Mutations in a minibinder against a bacterial 2Fe-2S ferredoxin-type protein

A loop methionine, just ahead of an acidic helix, marks the binding site on this target, a bacterial 2Fe-2S ferredoxin-type domain-containing protein. The site also takes in a cysteine-rich loop and the end of the chain. Every structure described here, and every gain, loss or neutral effect, is a computational estimate rather than a measurement.

Target sequence: MTAAPRPTTEAGADVTILLDRATTTVPRRAGETILETARRAGLTPPFSCEAGNCGTCMAKLTEGTATMRVNDALMDDEVDEGYVLTCQAVPDAGNVVVDYED

Starting binder, 70 residues: PPLPAEFLALLRGTNFVDPKKLFEARKRLREIVERAEAAGDDDLAKRLIKEFRKHLIQQRKEHRAELLAN

Folding the sequences together gives this model.
């Protein structure tokens, strides 16, 4: 049978956030959304409903992938282009770069 | 080709910084997009999605700039 892949380590995994023409990089924490990560870094990212249905928190992942807990706002084409609801999106393995300005 | 009048009215009539109004606007956008897809006009459907997102991001930027200027 297929052996389980080696678990993804979190060593060296970062979230890089482009917001207000500034770039901030913080270590990723397991289970933390991009919005929560931005707040931990002292940023004030855009959000409103935090329920996955308004889209105010949307941003584009230009590197890496994330999984949204709930997505009742973004259409499939937007997700395919790399847009995520940052209030719901938890980075997968590896580094991510998130652009709120695009 | 020009964007449908229904879509342009949606953009004009939506308060993009009010989450309840934005939620309702997204529901209406989905209906317009689904009609375009049902008519086989996938290019229009993609344009509608893109233009709505561009407008949201612009309105968000303008609102944010106003708040931070104080």
């Amino acid at each position: 049978m297929t052996a389980a892949p080696r678990p993804t380590t979190e060593a060296g995994a970062d979230v890089t956030i482009l917001l207000d023409r500034a770039t901030t990089t913080v270590p990723r924490r397991a289970g933390e959304t991009i919005l929560e990560t931005a707040r931990r870094a002292g940023l004030t990212p855009p959000f409103s409903c935090e329920a996955g249905n308004c889209g105010t928190c949307m941003a584009k992942l230009t590197e890496g992938t994330a999984t949204m807990r709930v997505n009742d706002a973004l259409m499939d084409d937007e997700v395919d282009e790399g847009y995520v609801l940052t209030c719901q999106a938890v980075p997968d393995a590896g580094n991510v770069v998130v652009d709120y300005e695009d | 080709p020009p964007l449908p009048a229904e879509f342009l009215a949606l953009l004009r009539g939506t308060n993009f910084v009010d989450p309840k109004k934005l939620f309702e606007a997204r529901k209406r956008l989905r209906e317009i997009v689904e009609r375009a897809e049902a008519a086989g006009d996938d290019d229009l459907a993609k344009r509608l999605i893109k233009e709505f997102r561009k407008h949201l991001i612009q309105q968000r930027k303008e609102h944010r700039a106003e708040l931070l200027a104080n």

The binder's second helix lies across target Ser48, Asn53, Cys54, Ala73 and the loop methionine, Met75. Its third helix runs from target Asp77, Glu78 and Glu81, past Met58, toward Asp20. All mutations are in the binder, and each variant is compared with the baseline, the best design up to that point.

Arg28Gln is predicted to be harmless, ranking about level with the baseline. Neither side chain at this second-helix position holds a steady contact with the target, which probably explains why the charge matters little. The mutation is not kept.

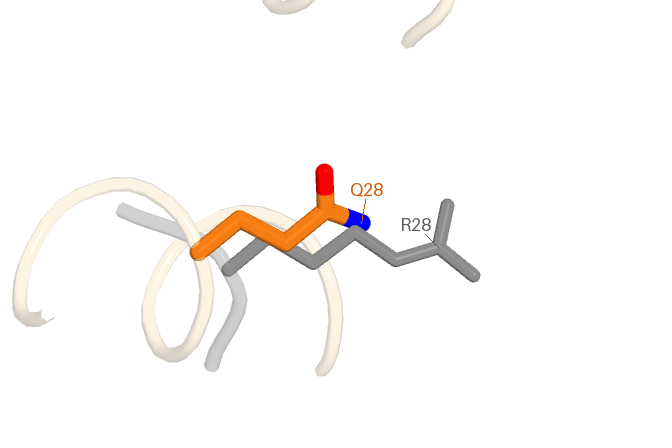
Arg28Gln, with the old side chain gray and the new one orange; target residues, blue in other close-ups, are too distant to appear. In every panel, a dashed line is a polar contact in that particular model; the description keeps to bonds found in a majority of the models.

Arg26Phe + Arg53Leu + Arg64Ile + Leu68Tyr ranks far worse, and no reliable binding pose emerges. In the baseline, Arg26 hydrogen-bonds to the backbone of target Cys54 and Ala73, Arg53 forms salt bridges with target Glu78 and Glu81, and Arg64 pairs with target Asp20, which Leu68 only grazes. Hydrophobic replacements cannot supply these polar bonds, a likely cause that cannot be assigned to one mutation.

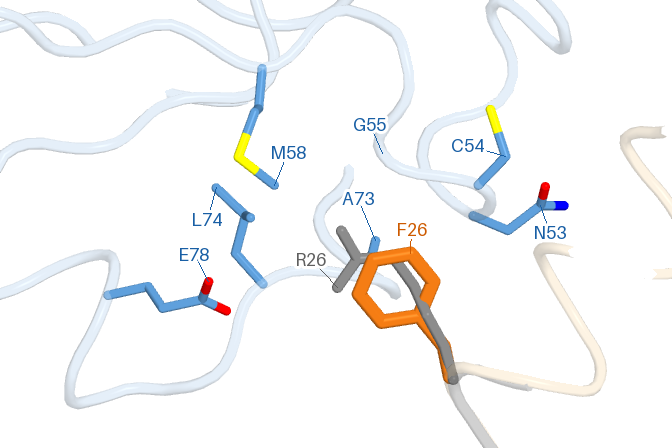
Arg26Phe, laid onto the baseline pose, near target Cys54, Ala73 and Glu78.

Lys46Asn + Arg53Ala is predicted to be very harmful and cannot be placed on the target with confidence. Lys46 only brushes target Asp77, whereas Arg53 supplements its salt bridges by packing against target Met58 and hydrogen-bonding to Tyr83. Truncating the arginine seems the larger loss, although both mutations remove positive charge beside the acidic helix.

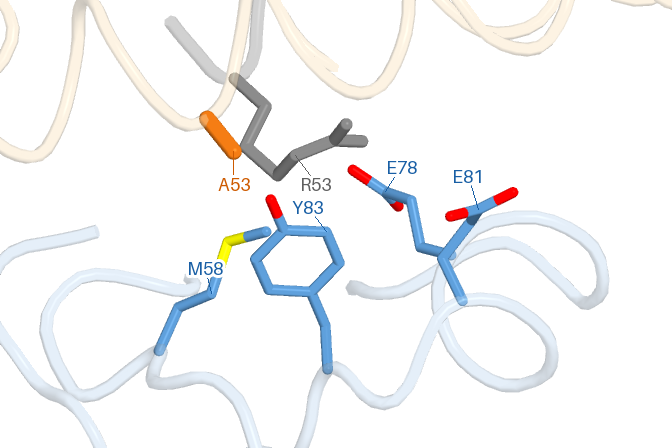
Arg53Ala with target Met58, Glu78, Glu81 and Tyr83.

Arg26Glu is expected to reduce affinity greatly, leaving no dependable pose. Glutamate cannot donate the hydrogen bonds that arginine offers the target backbone at Cys54 and Ala73, and the acidic surface nearby probably repels it.

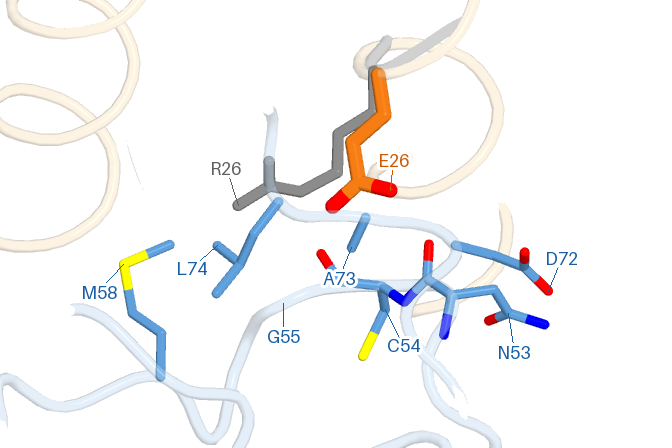
Arg26Glu, superimposed on the baseline pose, near target Cys54, Asp72 and Ala73.

Arg60Tyr + Arg64Tyr underperforms severely in silico, and its placement is uncertain. Arg60 in the third helix hydrogen-bonds to the target backbone at Thr56, Met58 and Tyr100, while Arg64 engages target Asp20 and the Thr44 backbone. Tyrosine's single neutral hydroxyl is presumably a poor substitute for a charged group that donates in several directions.

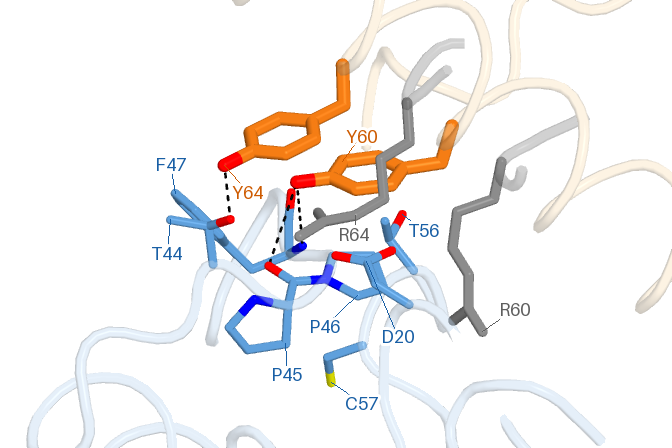
Arg60Tyr + Arg64Tyr with target Asp20, Thr44, Pro46 and Thr56.

Predicted affinity for Arg26Pro + Leu29Phe + Ile49Lys + Leu68His is much lower, again without a trustworthy pose. Proline removes the hydrogen bonds of Arg26 and may distort the second helix. Leu29 and Ile49 both rest against target Met75, where added bulk or charge could also interfere, but these effects are not separated.

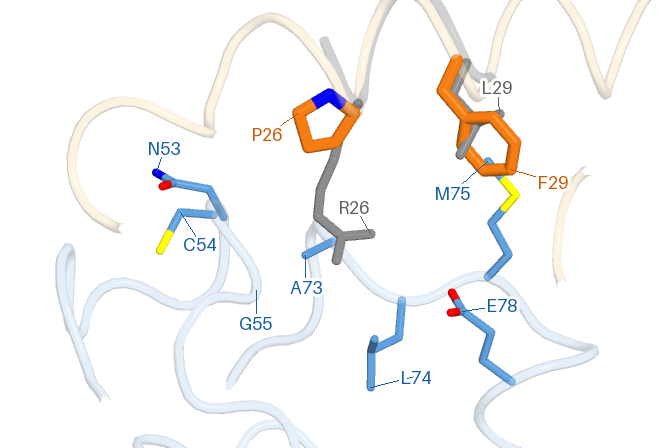
Arg26Pro + Leu29Phe, laid onto the baseline pose, near target Cys54, Ala73 and Met75.

Ile57Asn ranks worse. Isoleucine packs against target Asp102, which asparagine hardly reaches. Binder Lys61 also lets go of target Glu101, and Arg60 loses its bond to the target Thr56 backbone. A new contact between binder Phe16 and that threonine apparently does not make up for the loosened third helix.

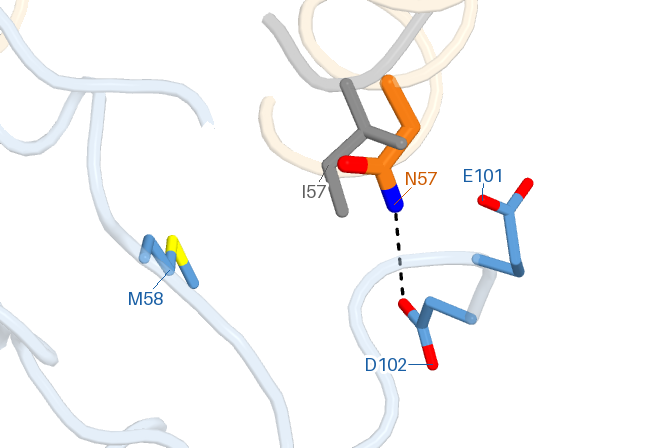
Ile57Asn with target Met58, Glu101 and Asp102.

Lys27Gln is predicted to be helpful and enters the baseline. Neither residue touches the target steadily. Binder Pro19 gains a contact with target Cys49, but the contacts offer no clear explanation for the improvement.

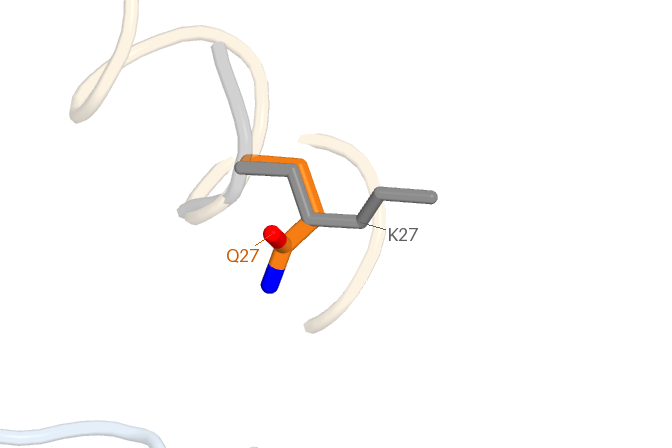
Lys27Gln, with no target residue near enough to be drawn.

Arg53Ile outperforms the baseline in silico and is carried forward. Isoleucine gives up the salt bridges to target Glu78 and Glu81 and the hydrogen bond to Tyr83, but packs against Met58, Glu78 and Tyr83. Binder Arg26 now pairs with target Glu78, releasing the Cys54 backbone. Nonpolar packing may suffice here because another arginine takes over the acidic partner.

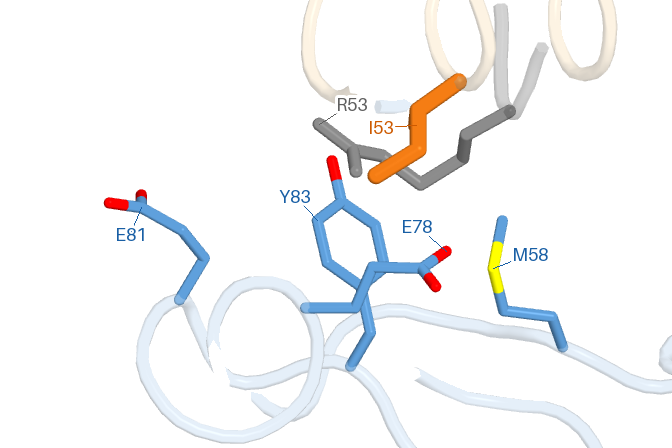
Arg53Ile with target Met58, Glu78, Glu81 and Tyr83.

Pro19Gln is expected to reduce affinity sharply. Proline lies against target Ser48, while glutamine hydrogen-bonds to that serine and also reaches Cys49 and Cys54. Binder Leu22 loses its contact with target Gly55, yet the contacts overall do not explain so large a drop. Proline's rigidity may help shape the start of the second helix.

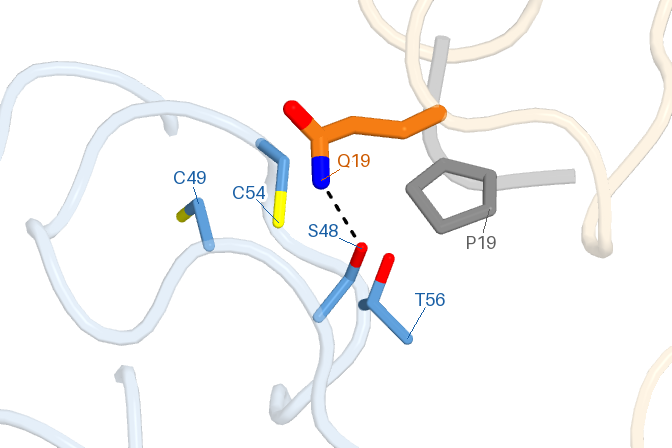
Pro19Gln with target Ser48, Cys49, Cys54 and Thr56.

Ile53Met ranks far worse. Methionine touches the same target residues, Met58, Glu78 and Tyr83, while binder Ile57 shifts from target Met58 and Glu101 to Tyr83. A longer, flexible chain may fit less well than branched isoleucine, suggesting that hydrophobicity alone is insufficient.

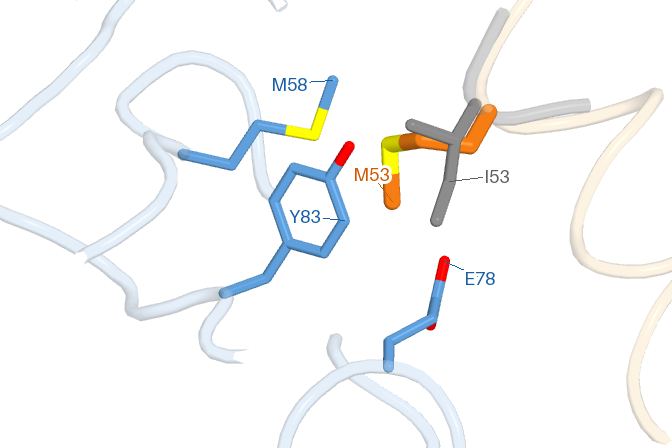
Ile53Met with target Met58, Glu78 and Tyr83.

Phe23Met + Leu48Met is expected to enhance affinity, and both mutations join the baseline. Met23 keeps phenylalanine's contact with target Asn53 and extends to Cys54, perhaps because a flexible chain follows this loop better than a ring. Binder position 48 has no stable target contact before or after, though a contribution from it cannot be excluded.

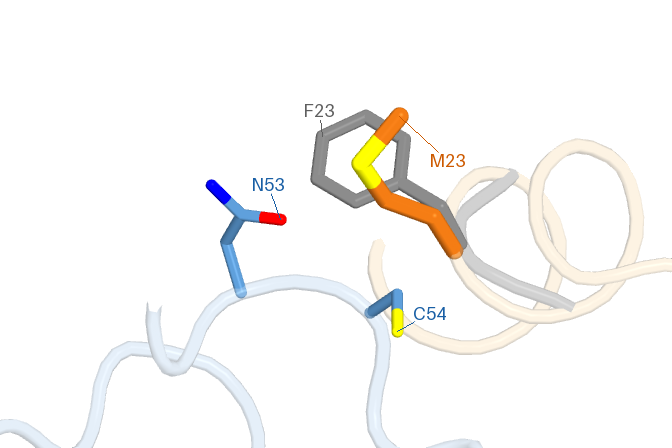
Phe23Met with target Asn53 and Cys54.

Met23Leu + Arg26Tyr + Glu37Asp + Ile53Tyr is predicted to be very harmful, with no convincing pose. Tyrosine cannot reproduce the salt bridge from Arg26 to target Glu78, and a ring at binder position 53 may crowd target Met58 and Tyr83. Glu37Asp also retains a negative charge at a position near target Asp77. Each mutation's share is unknown.

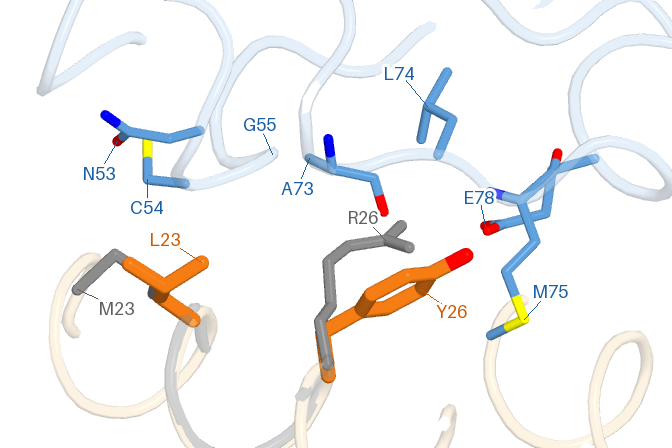
Arg26Tyr + Met23Leu, superimposed on the baseline pose, near target Asn53, Cys54, Ala73 and Glu78.

Arg30Lys + Ile53Val + Arg60Met + Leu68Arg underperforms by a wide margin in silico. Met60 still rests on target Pro46 but lacks arginine's bonds to the backbone of Thr56, Met58 and Tyr100. Lys30 largely withdraws from target Met75, Val53 keeps isoleucine's partners, and Arg68 adds a salt bridge to target Asp20. The lost backbone bonds are the likeliest cause, although Arg60Met is not tested alone.

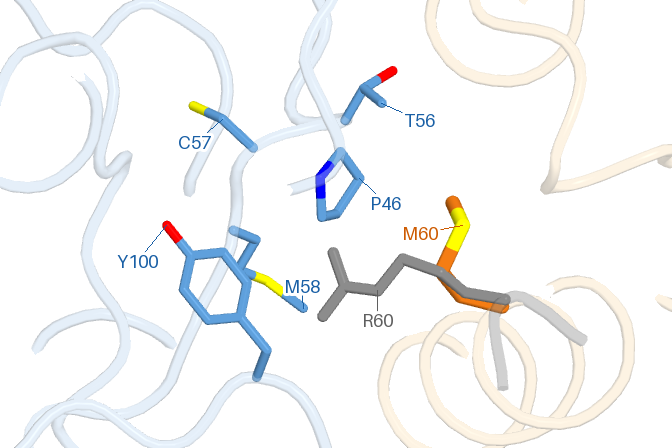
Arg60Met with target Pro46, Thr56, Met58 and Tyr100.

With the reversion Ile53Arg, predicted affinity is much lower. Arginine recovers its salt bridges to target Glu78 and Glu81 and its hydrogen bond to Tyr83, but lacks isoleucine's packing against Glu78. Elsewhere, binder Lys46 loses a salt bridge to target Asp77, and binder Arg64 a hydrogen bond to target Thr44. These losses may offset the gains, though they do not readily explain the size of the drop.

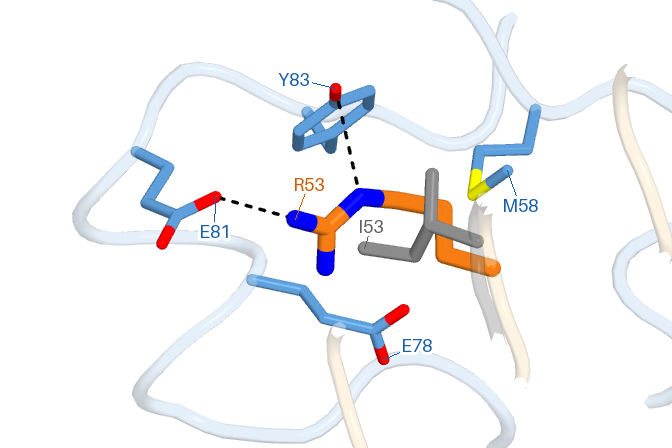
Ile53Arg with target Met58, Glu78, Glu81 and Tyr83.

Lys21Glu + Glu37Arg + Ile53Arg + Leu56Gln ranks better and becomes the baseline. Glu37Arg replaces a like charge beside target Asp77 with a salt bridge. Gln56 keeps leucine's contact with target Met58 and adds a hydrogen bond to the Gly55 backbone. Arg53 makes its polar bonds while also packing against target Glu78, and binder position 21 stays out of steady contact. Since Ile53Arg alone is predicted to be harmful on the same background, the accompanying mutations appear to compensate, but none can be credited individually.

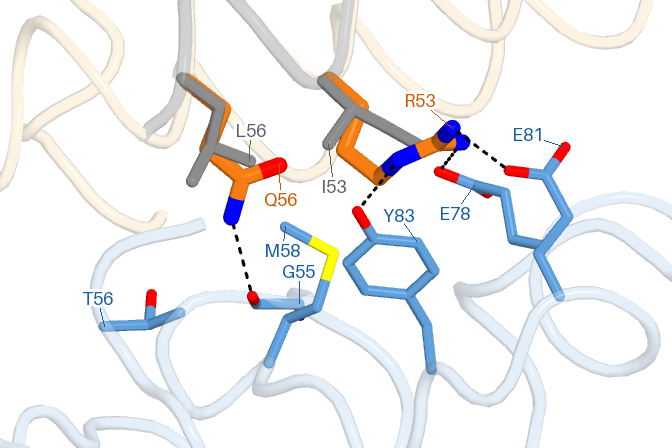
Ile53Arg + Leu56Gln with target Gly55, Met58, Glu78, Glu81 and Tyr83.

Arg26Ile is expected to reduce affinity. Isoleucine still touches target Ala73 but forms neither the hydrogen bond to its backbone nor the salt bridge to Glu78. Binder Arg53 picks up that backbone bond and leaves target Glu81 and Tyr83. New links from binder Arg30 to the target Asp72 backbone and from binder Lys50 to target Glu81 apparently do not repay the loss.

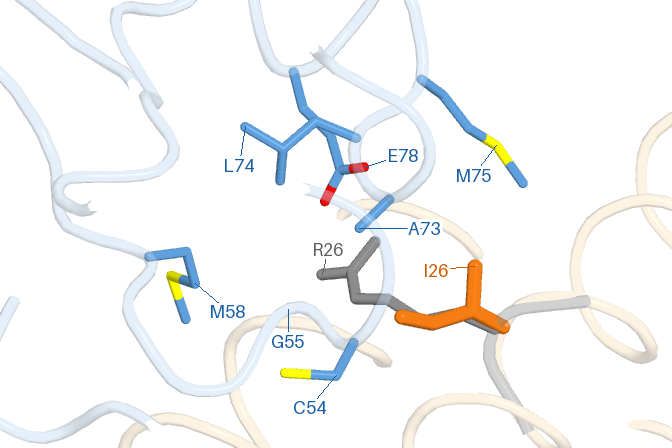
Arg26Ile with target Cys54, Ala73, Met75 and Glu78.

The best design overall carries Lys21Glu + Phe23Met + Lys27Gln + Glu37Arg + Leu48Met + Leu56Gln, with position 53 back at its original arginine. It ranks far better than the starting binder, and its interface is predicted with confidence.

Final binder: PPLPAEFLALLRGTNFVDPKELMEARQRLREIVERARAAGDDDLAKRMIKEFRKHQIQQRKEHRAELLAN

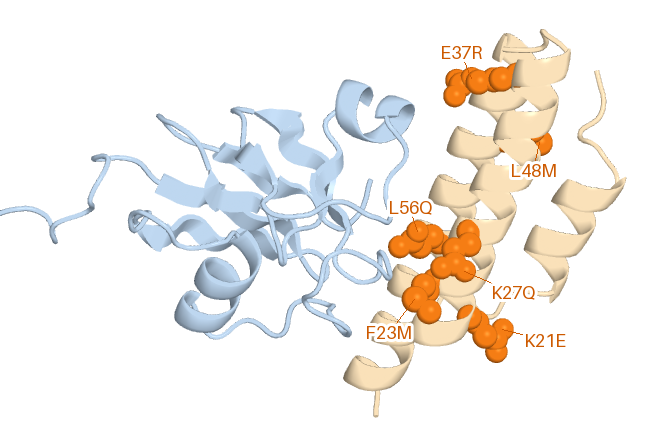
The final complex, with the target pale blue, the binder pale orange and side chains that differ from the start as orange spheres.

The predictions favor a binder that presents arginines to this target's acidic side chains and exposed backbone. Arg26, reaching target Ala73 and Glu78, has the most direct support, since both single replacements rank worse. Arg60, at the target's Thr56, Met58 and Tyr100 backbone, and Arg64, at target Asp20 and Thr44, also appear worth keeping, on evidence from combined mutations. Binder position 53, over target Met58 and Tyr83, depends on context: isoleucine outranks arginine and methionine in direct comparisons, yet arginine serves in the best design, alongside Arg37 facing target Asp77 and Gln56 bonding to target Gly55.

Around these polar anchors, the favored design places Pro19, Leu22 and Met23 along the cysteine-rich loop, Leu29, Arg30, Val33 and Ile49 around target Met75, and Ile57 against target Met58 and Glu101. The predictions argue against acidic or hydrophobic replacements for Arg26, tyrosines at 60 and 64 together, glutamine at 19 and asparagine at 57. They also caution against judging a mutation by its new contacts alone, since several variants gain hydrogen bonds or salt bridges and still rank worse.